# Editing a nanobody against a Chryseobacterium DUF3168 protein

The starting design was a 123-residue nanobody directed at a DUF3168 domain-containing protein from Chryseobacterium.

Target sequence: MSLTEKFDRKRAAQAGQQDGDSAKDYPKGGTIRYVSFVMLDGKREFFCYADLVRCEFNPEKNEIVLTFRGVASVSLKGQNLLLLYEQFQNQIPRQVICADKRYKDLNSENESFVFEIIIYAI

Starting design: QVKLEESGGGSVQAGGSLRLSCAASGHISSNDKVGWFRQVPGKEREGVARIRAGNGDTWYADSVRDRFTISQDNAKNTVYLQMNSLKLEDTAIYYCTLFIYPKNTVGILKLVWGQGTQVTVSS

A model of the two together, with the target as the first chain:
């Protein structure tokens, strides 16, 4: 049994003792309505997906720019951001956490990494 | 809260081998990674190797590639760093590190550090 299978089994047992309103997963019936951005210093802001009207990926700059209508633009710089762009298209991320660049090499090619988040309020 | 306990450090002659162990107490999800950092006094910590718990995917720093091997033993809830062909410059404090990646989150939610174990390589 892998470490993952062992830990997933324990996690499932704990979820069985939690009432349904505390379940950690949001399956098909639980739509994520907000996305949170967490800065390097721990500051956080969240926005409604209903206001997300544009997501741009610029591969030359390794940058995603999100436009939340009437509220803000959010710039994300990192690596492997095409994967994150596709996730935004499906409204999958609940949270995007900015991390120090020195940890970028610990991610695989199949994972997006974000080392800069800038929010431009309107 | 997961706790990490390192062991297996010590002194060895250049060219020798050591095996570091990192025993985890608590839940580690398939998306999480366990790895090793090292620190020489007066310098920044640097990443050495890490393994993703769910699929065993590994990464190594260039300075240790082909000499060090990271592996996991699910029965013991333990991650190992096999260190071969040790050099003087491998002398450092080695820290086991857990990187927590929750679902529907891009980025690392939290780092958990062990207390560190000294590795000393002498000529």
């Amino acid at each position: 049994m892998s470490l993952t299978e062992k830990f997933d089994r324990k996690r499932a047992a704990q979820a069985g003792q939690q009432d349904g309103d505390s379940a950690k997963d949001y399956p098909k019936g639980g739509t994520i309505r907000y996305v949170s951005f967490v800065m390097l210093d721990g500051k956080r802001e969240f926005f409604c997906y209903a206001d997300l009207v544009r997501c741009e990926f610029n591969p030359e700059k390794n940058e995603i720019v999100l436009t939340f209508r009437g509220v803000a633009s959010v710039s994300l710089k990192g690596q492997n951001l095409l994967l994150l762009y596709e996730q935004f298209q499906n409204q999958i991320p609940r949270q995007v956490i900015c991390a120090d660049k020195r940890y970028k090499d610990l991610n695989s090619e199949n994972e997006s990494f974000v080392f800069e988040i800038i929010i431009y309020a309107i | 809260q997961v706790k990490l306990e390192e062991s297996g450090g010590g002194s060895v002659q250049a060219g020798g081998s050591l095996r570091l162990s990192c025993a985890a107490s608590g839940h580690i999800s398939s998306n999480d990674k366990v790895g090793w950092f090292r620190q020489v006094p007066g310098k920044e910590r640097e990443g050495v190797a890490r393994i993703r718990a769910g699929n065993g995917d590994t990464w190594y720093a260039d300075s240790v590639r082909d000499r060090f091997t990271i592996s996991q033993d699910n029965a013991k809830n333990t991650v190992y760093l096999q260190m071969n062909s040790l050099k003087l410059e491998d002398t450092a404090i080695y820290y086991c590190t857990l990187f927590i990646y929750p679902k529907n989150t891009v980025g690392i939610l939290k780092l958990v550090w062990g207390q560190g174990t000294q590795v000393t390589v002498s000529s």

All structures and binding changes here were computed by a model, not measured. Numbering is sequential along each chain, and residues belong to the binder unless marked as the target's.

The nanobody sat on two patches. Its third binding loop, CDR3, ran along a target strand, with Asn104 and Val106 forming backbone hydrogen bonds to target Arg94, Gln95 and Ile97. Phe37, Arg50, Trp59, Phe99 and Leu111 gathered around a helix bearing target Tyr103 and Leu106, while Lys33 and Arg52 paired with target Glu111 in the following loop. Each new design was made from, and compared with, the best so far, called the reference.

Design 1. Asn31→Arg changed a CDR1 residue with no lasting contact, and Thr105→Val a CDR3 residue resting on target Gln95 and Ile97. The short version for this pair: likely no change in predicted binding, so neither was kept. Val105 also reached target Arg94 in a shifted pose, while Arg31 found no partner. Valine resembles threonine in shape, which may explain the tolerance.

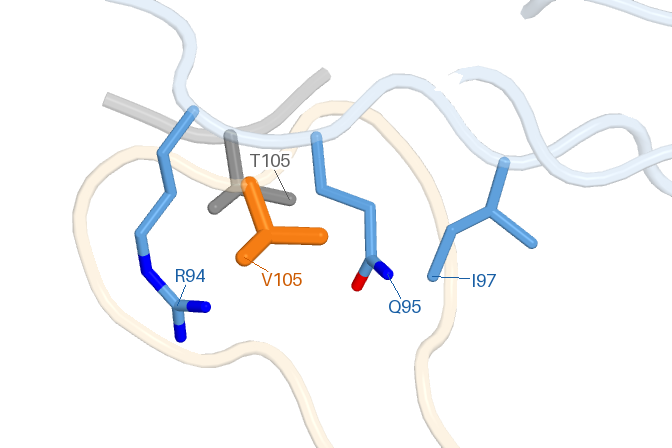
Thr105→Val beside target Arg94, Gln95 and Ile97, with the old side chain gray, the new one orange and target residues blue. Dashes in these pictures mark polar contacts in a single prediction; the text follows the consensus of the predictions, so the two can differ.

Design 2. Ile108→Leu altered a CDR3 residue that grazed target Ile97 and Tyr103. With this edit engineered in, the target was predicted to find the binder a looser partner, and the reference stood. Leu108 lay more fully against target Tyr103, so the contacts did not explain the loss.

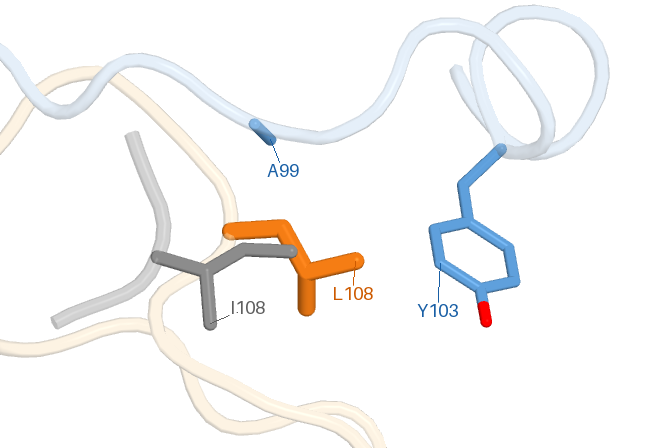
Ile108→Leu with target Ala99 and Tyr103.

Design 3. Gly26→Lys and Lys33→Ile in CDR1 accompanied Phe99→Met in CDR3. Gly26 had no stable contact, Phe99 leaned on target Leu106, and Lys33 bonded to target Asn107, Glu111 and the Leu106 backbone. When introduced together, the edits greatly impaired modelled binding and were dropped. The binder moved, with Met99 still against target Leu106 and Ile33 only brushing it. Losing lysine's polar bonds and an aromatic ring at once may have been too costly.

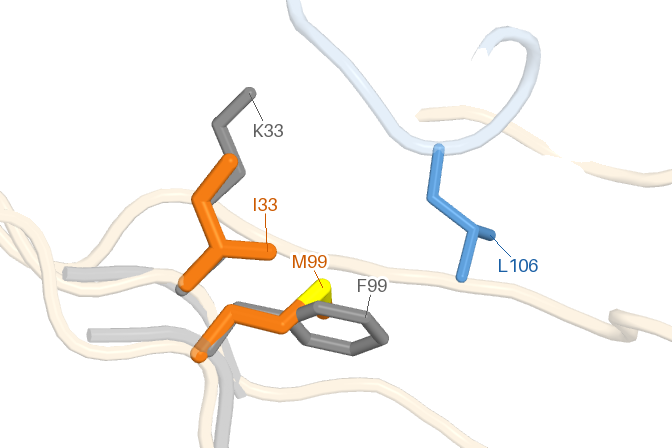
Lys33→Ile and Phe99→Met near target Leu106, with the old binder laid onto the new pose.

Design 4. Gly54→Phe changed a noncontacting CDR2 position, Tyr101→Leu a CDR3 residue hydrogen-bonded to target Asn107, and Thr105→Tyr the residue over target Gln95 and Ile97. The predicted interaction suffered badly, and the edits were discarded. Leu101 made no steady contact, Tyr105 lay on target Arg94 and Gln95, and the shifted Asn104 lost its backbone bond to target Gln95. Disturbing both patches was a plausible cause.

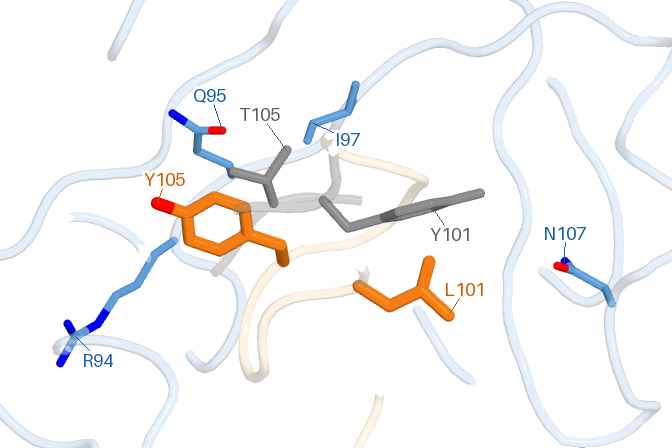
Thr105→Tyr and Tyr101→Leu with target Arg94, Gln95, Ile97 and Asn107.

Design 5. Lys103→Gln replaced a CDR3 residue without a regular partner. With it, the binder appeared in the model to hold the target about as tightly, and the reference stayed. Gln103 was likewise unengaged. A shifted pose paired framework Glu44 with target Arg102, to no evident advantage.

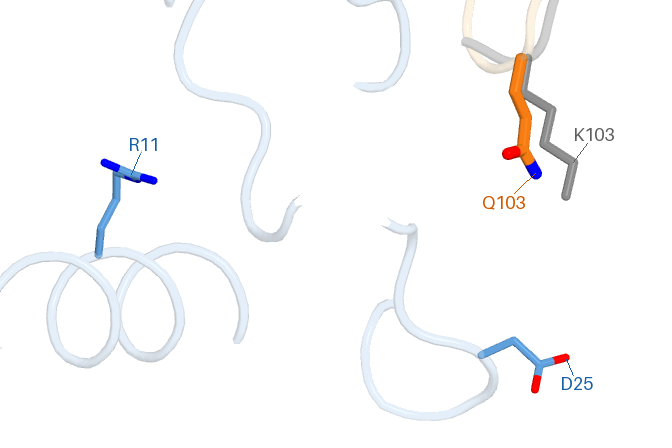
Lys103→Gln with target Arg11 and Asp25.

Design 6. Ile108→Ala shortened the side chain that skimmed target Ile97 and Tyr103. In short, predicted binding was about the same, and isoleucine remained. Ala108 still grazed target Ile97, although the pose moved and Tyr101 lost its bond to target Asn107. The bulk of Ile108 apparently contributed little.

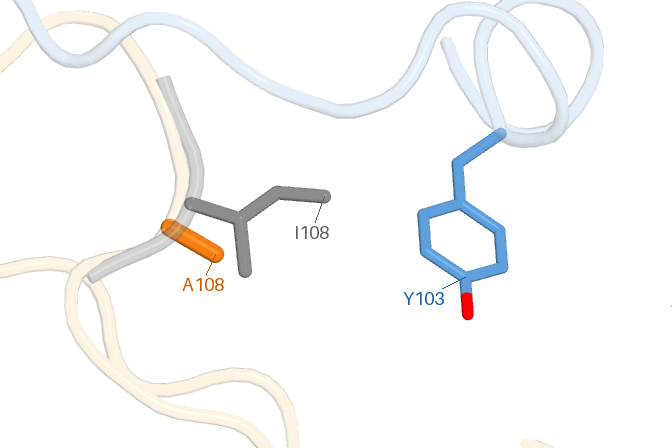
Ile108→Ala beside target Tyr103.

Design 7. Leu111→Ile changed a residue near the end of CDR3 that lay against target Tyr103. With this edit built in, the target was expected to find the binder a tighter partner, and the design became the reference. Ile111 kept the contact, and Phe99 now met the same ring. Moving the side-chain branch nearer the backbone may have let the two residues fit around it together.

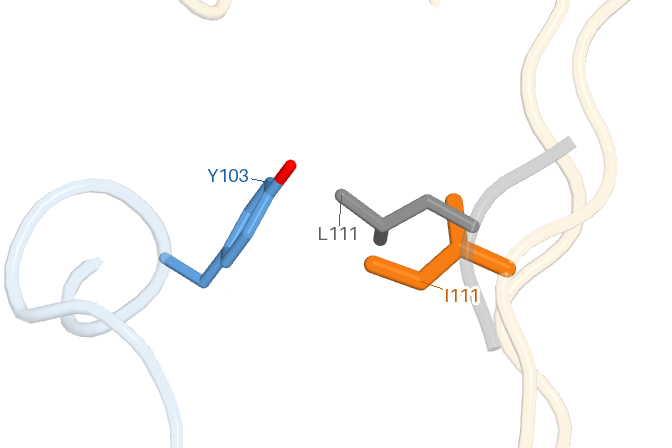
Leu111→Ile beside target Tyr103.

Design 8. Asn31→Gly altered the unengaged CDR1 position, and Gly107→Leu a CDR3 residue just touching target Ile97. Once introduced, they severely impaired predicted binding and were rejected. The model could not place this binder reliably, so no new contacts could be assigned. Leucine may have crowded the target strand, though its effect was not isolated.

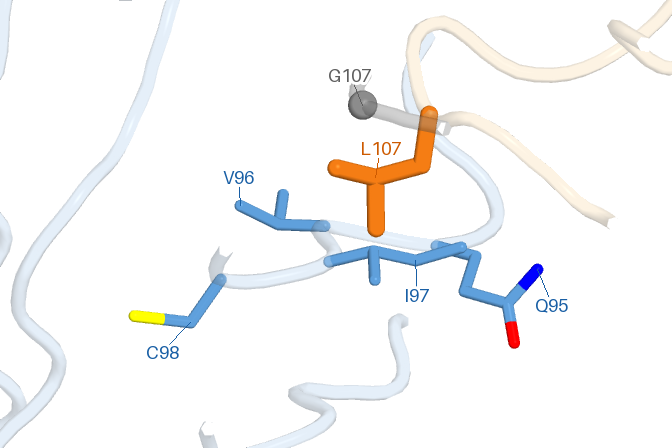
Gly107→Leu, laid onto the earlier design's pose, with target Gln95, Val96, Ile97 and Cys98.

Design 9. Lys33→Ile, Phe99→Leu and Leu109→Ile came together. Lys33 had bonded to target Leu106, Asn107 and Glu111, Phe99 had touched target Tyr103 and Leu106, and Leu109 in CDR3 had covered target Ile97. The computed interaction suffered greatly, and the reference held. No dependable pose emerged, leaving the cause uncertain, although design 3 had also replaced both Lys33 and Phe99.

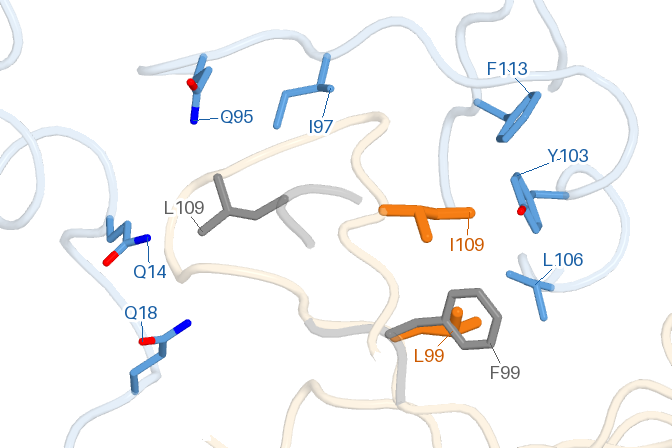
Leu109→Ile and Phe99→Leu, laid onto the earlier design's pose, near target Ile97, Tyr103 and Leu106.

Design 10. Leu109→Ile was next made alone, at the contact with target Ile97. With it, the modelled binder appeared to bind less tightly, so leucine stayed. Ile109 still met target Ile97, but the pose shifted. Since the two side chains are similarly hydrophobic, shape or backbone preference was the likelier cause.

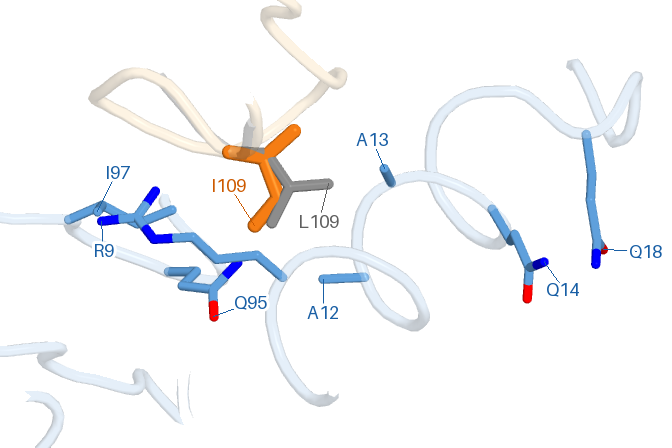
Leu109→Ile with target residues including Gln14, Gln18, Gln95 and Ile97.

Design 11. Arg50→Tyr replaced a CDR2 residue that lay on target Leu106 and bonded to its backbone. Alongside it, Tyr101→Val changed the partner of target Asn107, and Thr105→Asp that of target Gln95 and Ile97. The short version: much worse predicted binding, and nothing was kept. Asp105 gained a salt bridge to target Arg94, but positions 50 and 101 lost their hydrogen bonds, and Asn104 its backbone bond to target Gln95. These losses probably outweighed the new charge pair.

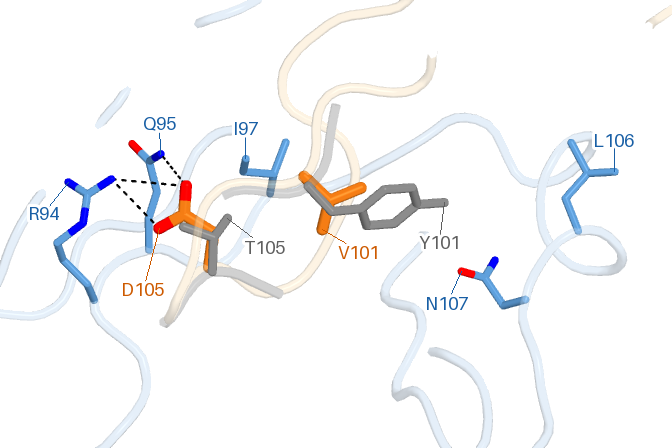
Thr105→Asp and Tyr101→Val with target Arg94, Gln95, Ile97, Leu106 and Asn107.

Design 12. Ser29→Thr edited a CDR1 residue with no persistent contact, and Tyr101→Asn the residue bonded to target Asn107. The target was predicted to find this variant a looser partner, and it was set aside. Neither new residue engaged the target, and in the altered pose Lys33 lost its bond to the backbone of target Leu106. Asparagine, though polar, was perhaps too short to stand in for tyrosine.

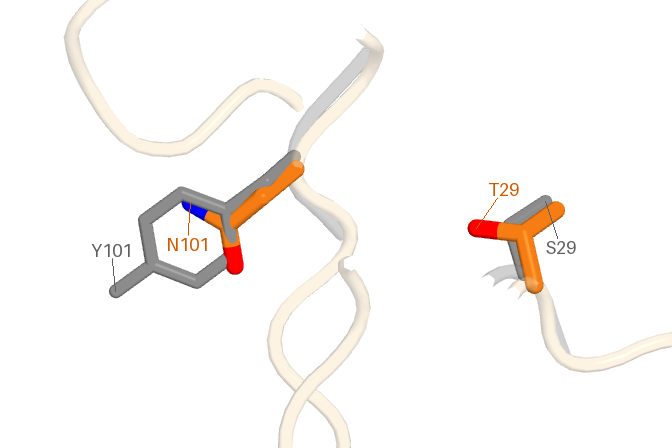
Ser29→Thr and Tyr101→Asn, with the old binder laid onto the new pose and no target residue near enough to draw.

Design 13. Lys33→Ile, at the residue bonded to target Leu106, Asn107 and Glu111, was paired with Pro102→Glu at a noncontacting CDR3 position. When introduced, they improved predicted binding, and both entered the reference. In a shifted pose, Ile33 rested on target Leu106 and Glu102 brushed target Gln95. Framework Trp113 reached target Tyr103, Val106 traded target Ser112 for target Pro93, and Leu109 left target Ile97. New nonpolar packing may have offset the lost polar bonds. Unlike the earlier Ile33 designs, this one retained Phe99, but it also removed a proline, so neither edit could be credited alone.

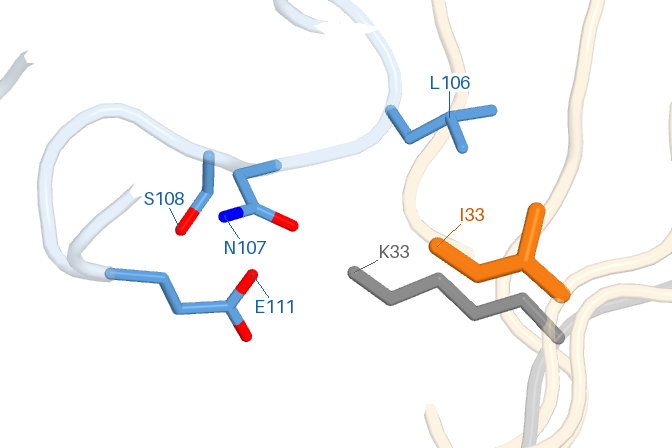
Lys33→Ile with target Leu106, Asn107, Ser108 and Glu111.

Design 14. Lys110→Glu reversed the charge of a CDR3 residue lacking any stable contact. The predicted interaction was essentially unaffected, and the reference was retained. Glu110 also stayed free, which probably made its charge unimportant. Asn104 lost its backbone bond to target Gln95, suggesting that this loss alone did not account for designs 4 and 11.

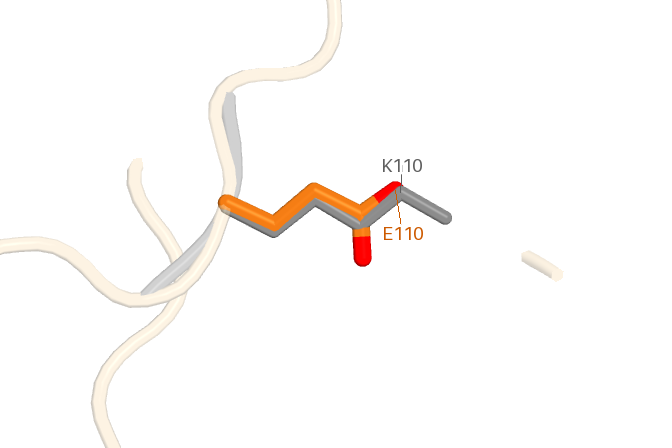
Lys110→Glu, with the old binder laid onto the new pose and no target residue near enough to draw.

Design 15. Phe99→Tyr added a hydroxyl to the ring against target Tyr103 and Leu106, while Val106→Phe enlarged a side chain nestled among target Leu84, Pro93 and Val96. With both, the binder appeared in the model to bind far less tightly, and neither was kept. Phe106 retained its backbone bonds and touched more target residues, but Ile33, Arg50 and Tyr99 all lost hold of target Leu106. The added bulk may have levered the binder away from the helix.

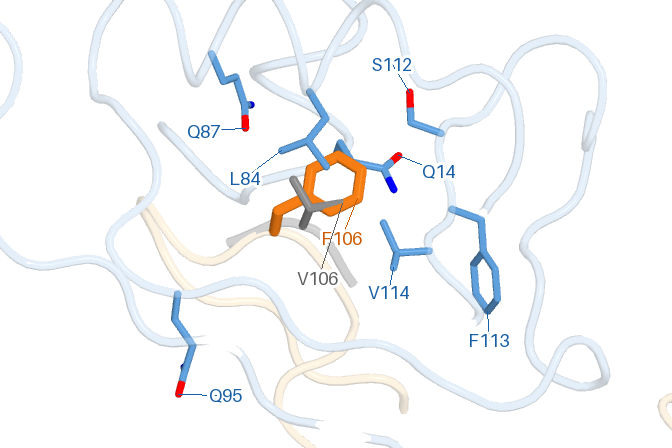
Val106→Phe near target Gln14, Leu84, Ser112, Phe113 and Val114, with the old binder laid onto the new pose.

Design 16. Asn31→Arg and Lys110→Glu changed two unengaged residues, and Arg52→Ile a CDR2 residue salt-bridged to target Glu111. In brief, the model indicated better binding, and all three joined the reference. Arg31 took over the salt bridge, Ile52 settled on target Ser108, and Ile33 moved from target Leu106 to target Asn107 and Ser108. Since Lys110→Glu had been neutral alone, the gain probably arose from the other edits. Arg31 may have found no partner in design 1 because Lys33 and Arg52 then occupied target Glu111.

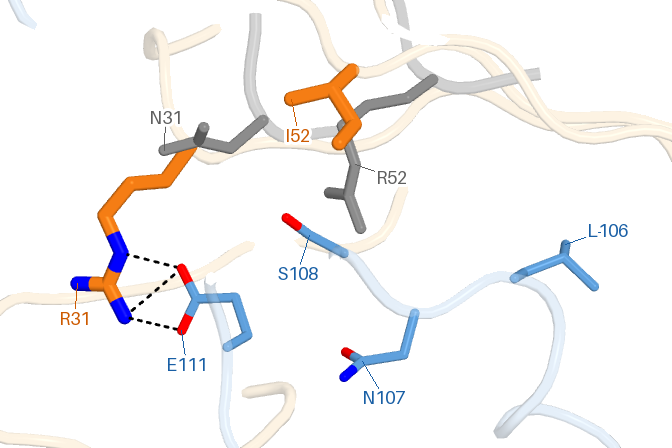
Arg52→Ile and Asn31→Arg with target Leu106, Asn107, Ser108 and Glu111.

Design 17. Tyr101→Arg replaced a residue that bonded to target Asn107 and now also lay against target Glu111, while Glu102→Ser replaced one grazing target Gln95. With these edits engineered in, the target was expected to find the binder a looser partner, and the reference stood. Arg101 kept both contacts and added a salt bridge to target Glu111, while Ser102 was unengaged. However, the pose changed and Ile33 left target Asn107 and Ser108, which may have cost more than the bridge supplied.

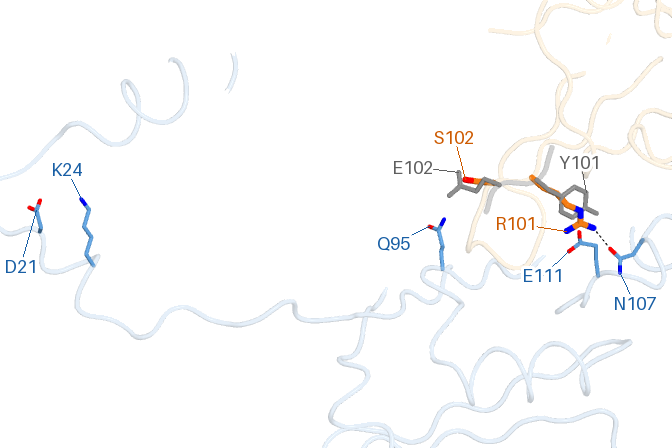
Tyr101→Arg and Glu102→Ser with target Asp21, Lys24, Gln95, Asn107 and Glu111.

Design 18. Arg31→Pro, Arg50→Tyr and Asn104→Ile replaced three polar residues. Arg31 had paired with target Glu111, Arg50 had bonded to the backbone of target Leu106 and Asn107, and Asn104 had touched target Ile32 and bonded to target Ile92, Arg94 and Gln95. The predicted interaction suffered heavily, and the edits were dropped. Pro31 made no lasting contact, Tyr50 merely rested on target Asp105 and Leu106, and Ile104 held only target Arg94. The combined loss of polar bonds was the likely reason.

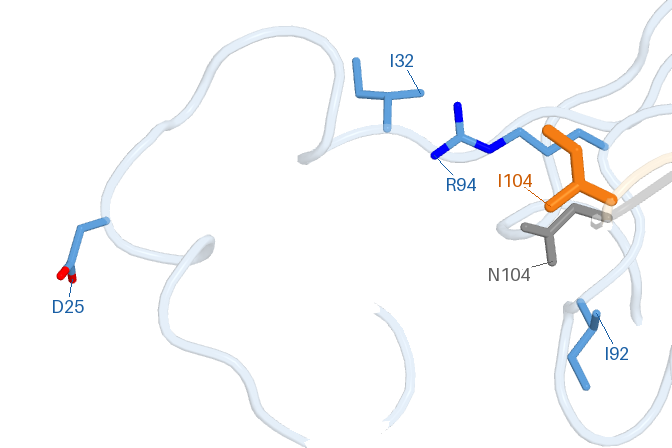
Asn104→Ile with target Asp25, Ile32, Ile92 and Arg94.

Design 16 was the best overall, with a confidently modelled interface and far better predicted binding than the start. It carried Asn31→Arg, Lys33→Ile, Arg52→Ile, Pro102→Glu, Lys110→Glu and Leu111→Ile.

Final design: QVKLEESGGGSVQAGGSLRLSCAASGHISSRDIVGWFRQVPGKEREGVARIIAGNGDTWYADSVRDRFTISQDNAKNTVYLQMNSLKLEDTAIYYCTLFIYEKNTVGILEIVWGQGTQVTVSS

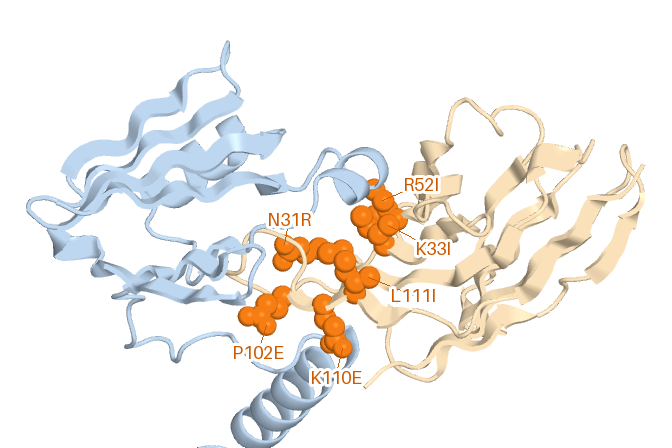
The whole final complex, with the target pale blue, the binder pale orange and side chains that differ from the start as orange spheres.

The predictions favored a binder that held the target's strand and helix together. At the strand, this meant backbone pairing through Asn104 and a compact Val106, with Thr105 alongside and Lys103 reaching target Asp25. At the helix, it meant aromatic and branched nonpolar side chains (Phe37, Trp59, Phe99, Ile111 and Trp113) around target Tyr103 and Leu106, with Arg50 bonding to the target backbone. At the following loop, it meant isoleucines at 33 and 52, Tyr101 bonded to target Asn107, and a positive partner for target Glu111, supplied by Arg31.

The predictions disfavored leucine at 108 and isoleucine at 109. They also went against every design that replaced Arg50, Phe99, Tyr101 or Asn104, or enlarged Val106 or Gly107, although those edits always came with others. An added salt bridge or a larger side chain brought no predicted gain when the binder lost its hold on target Leu106 or Asn107.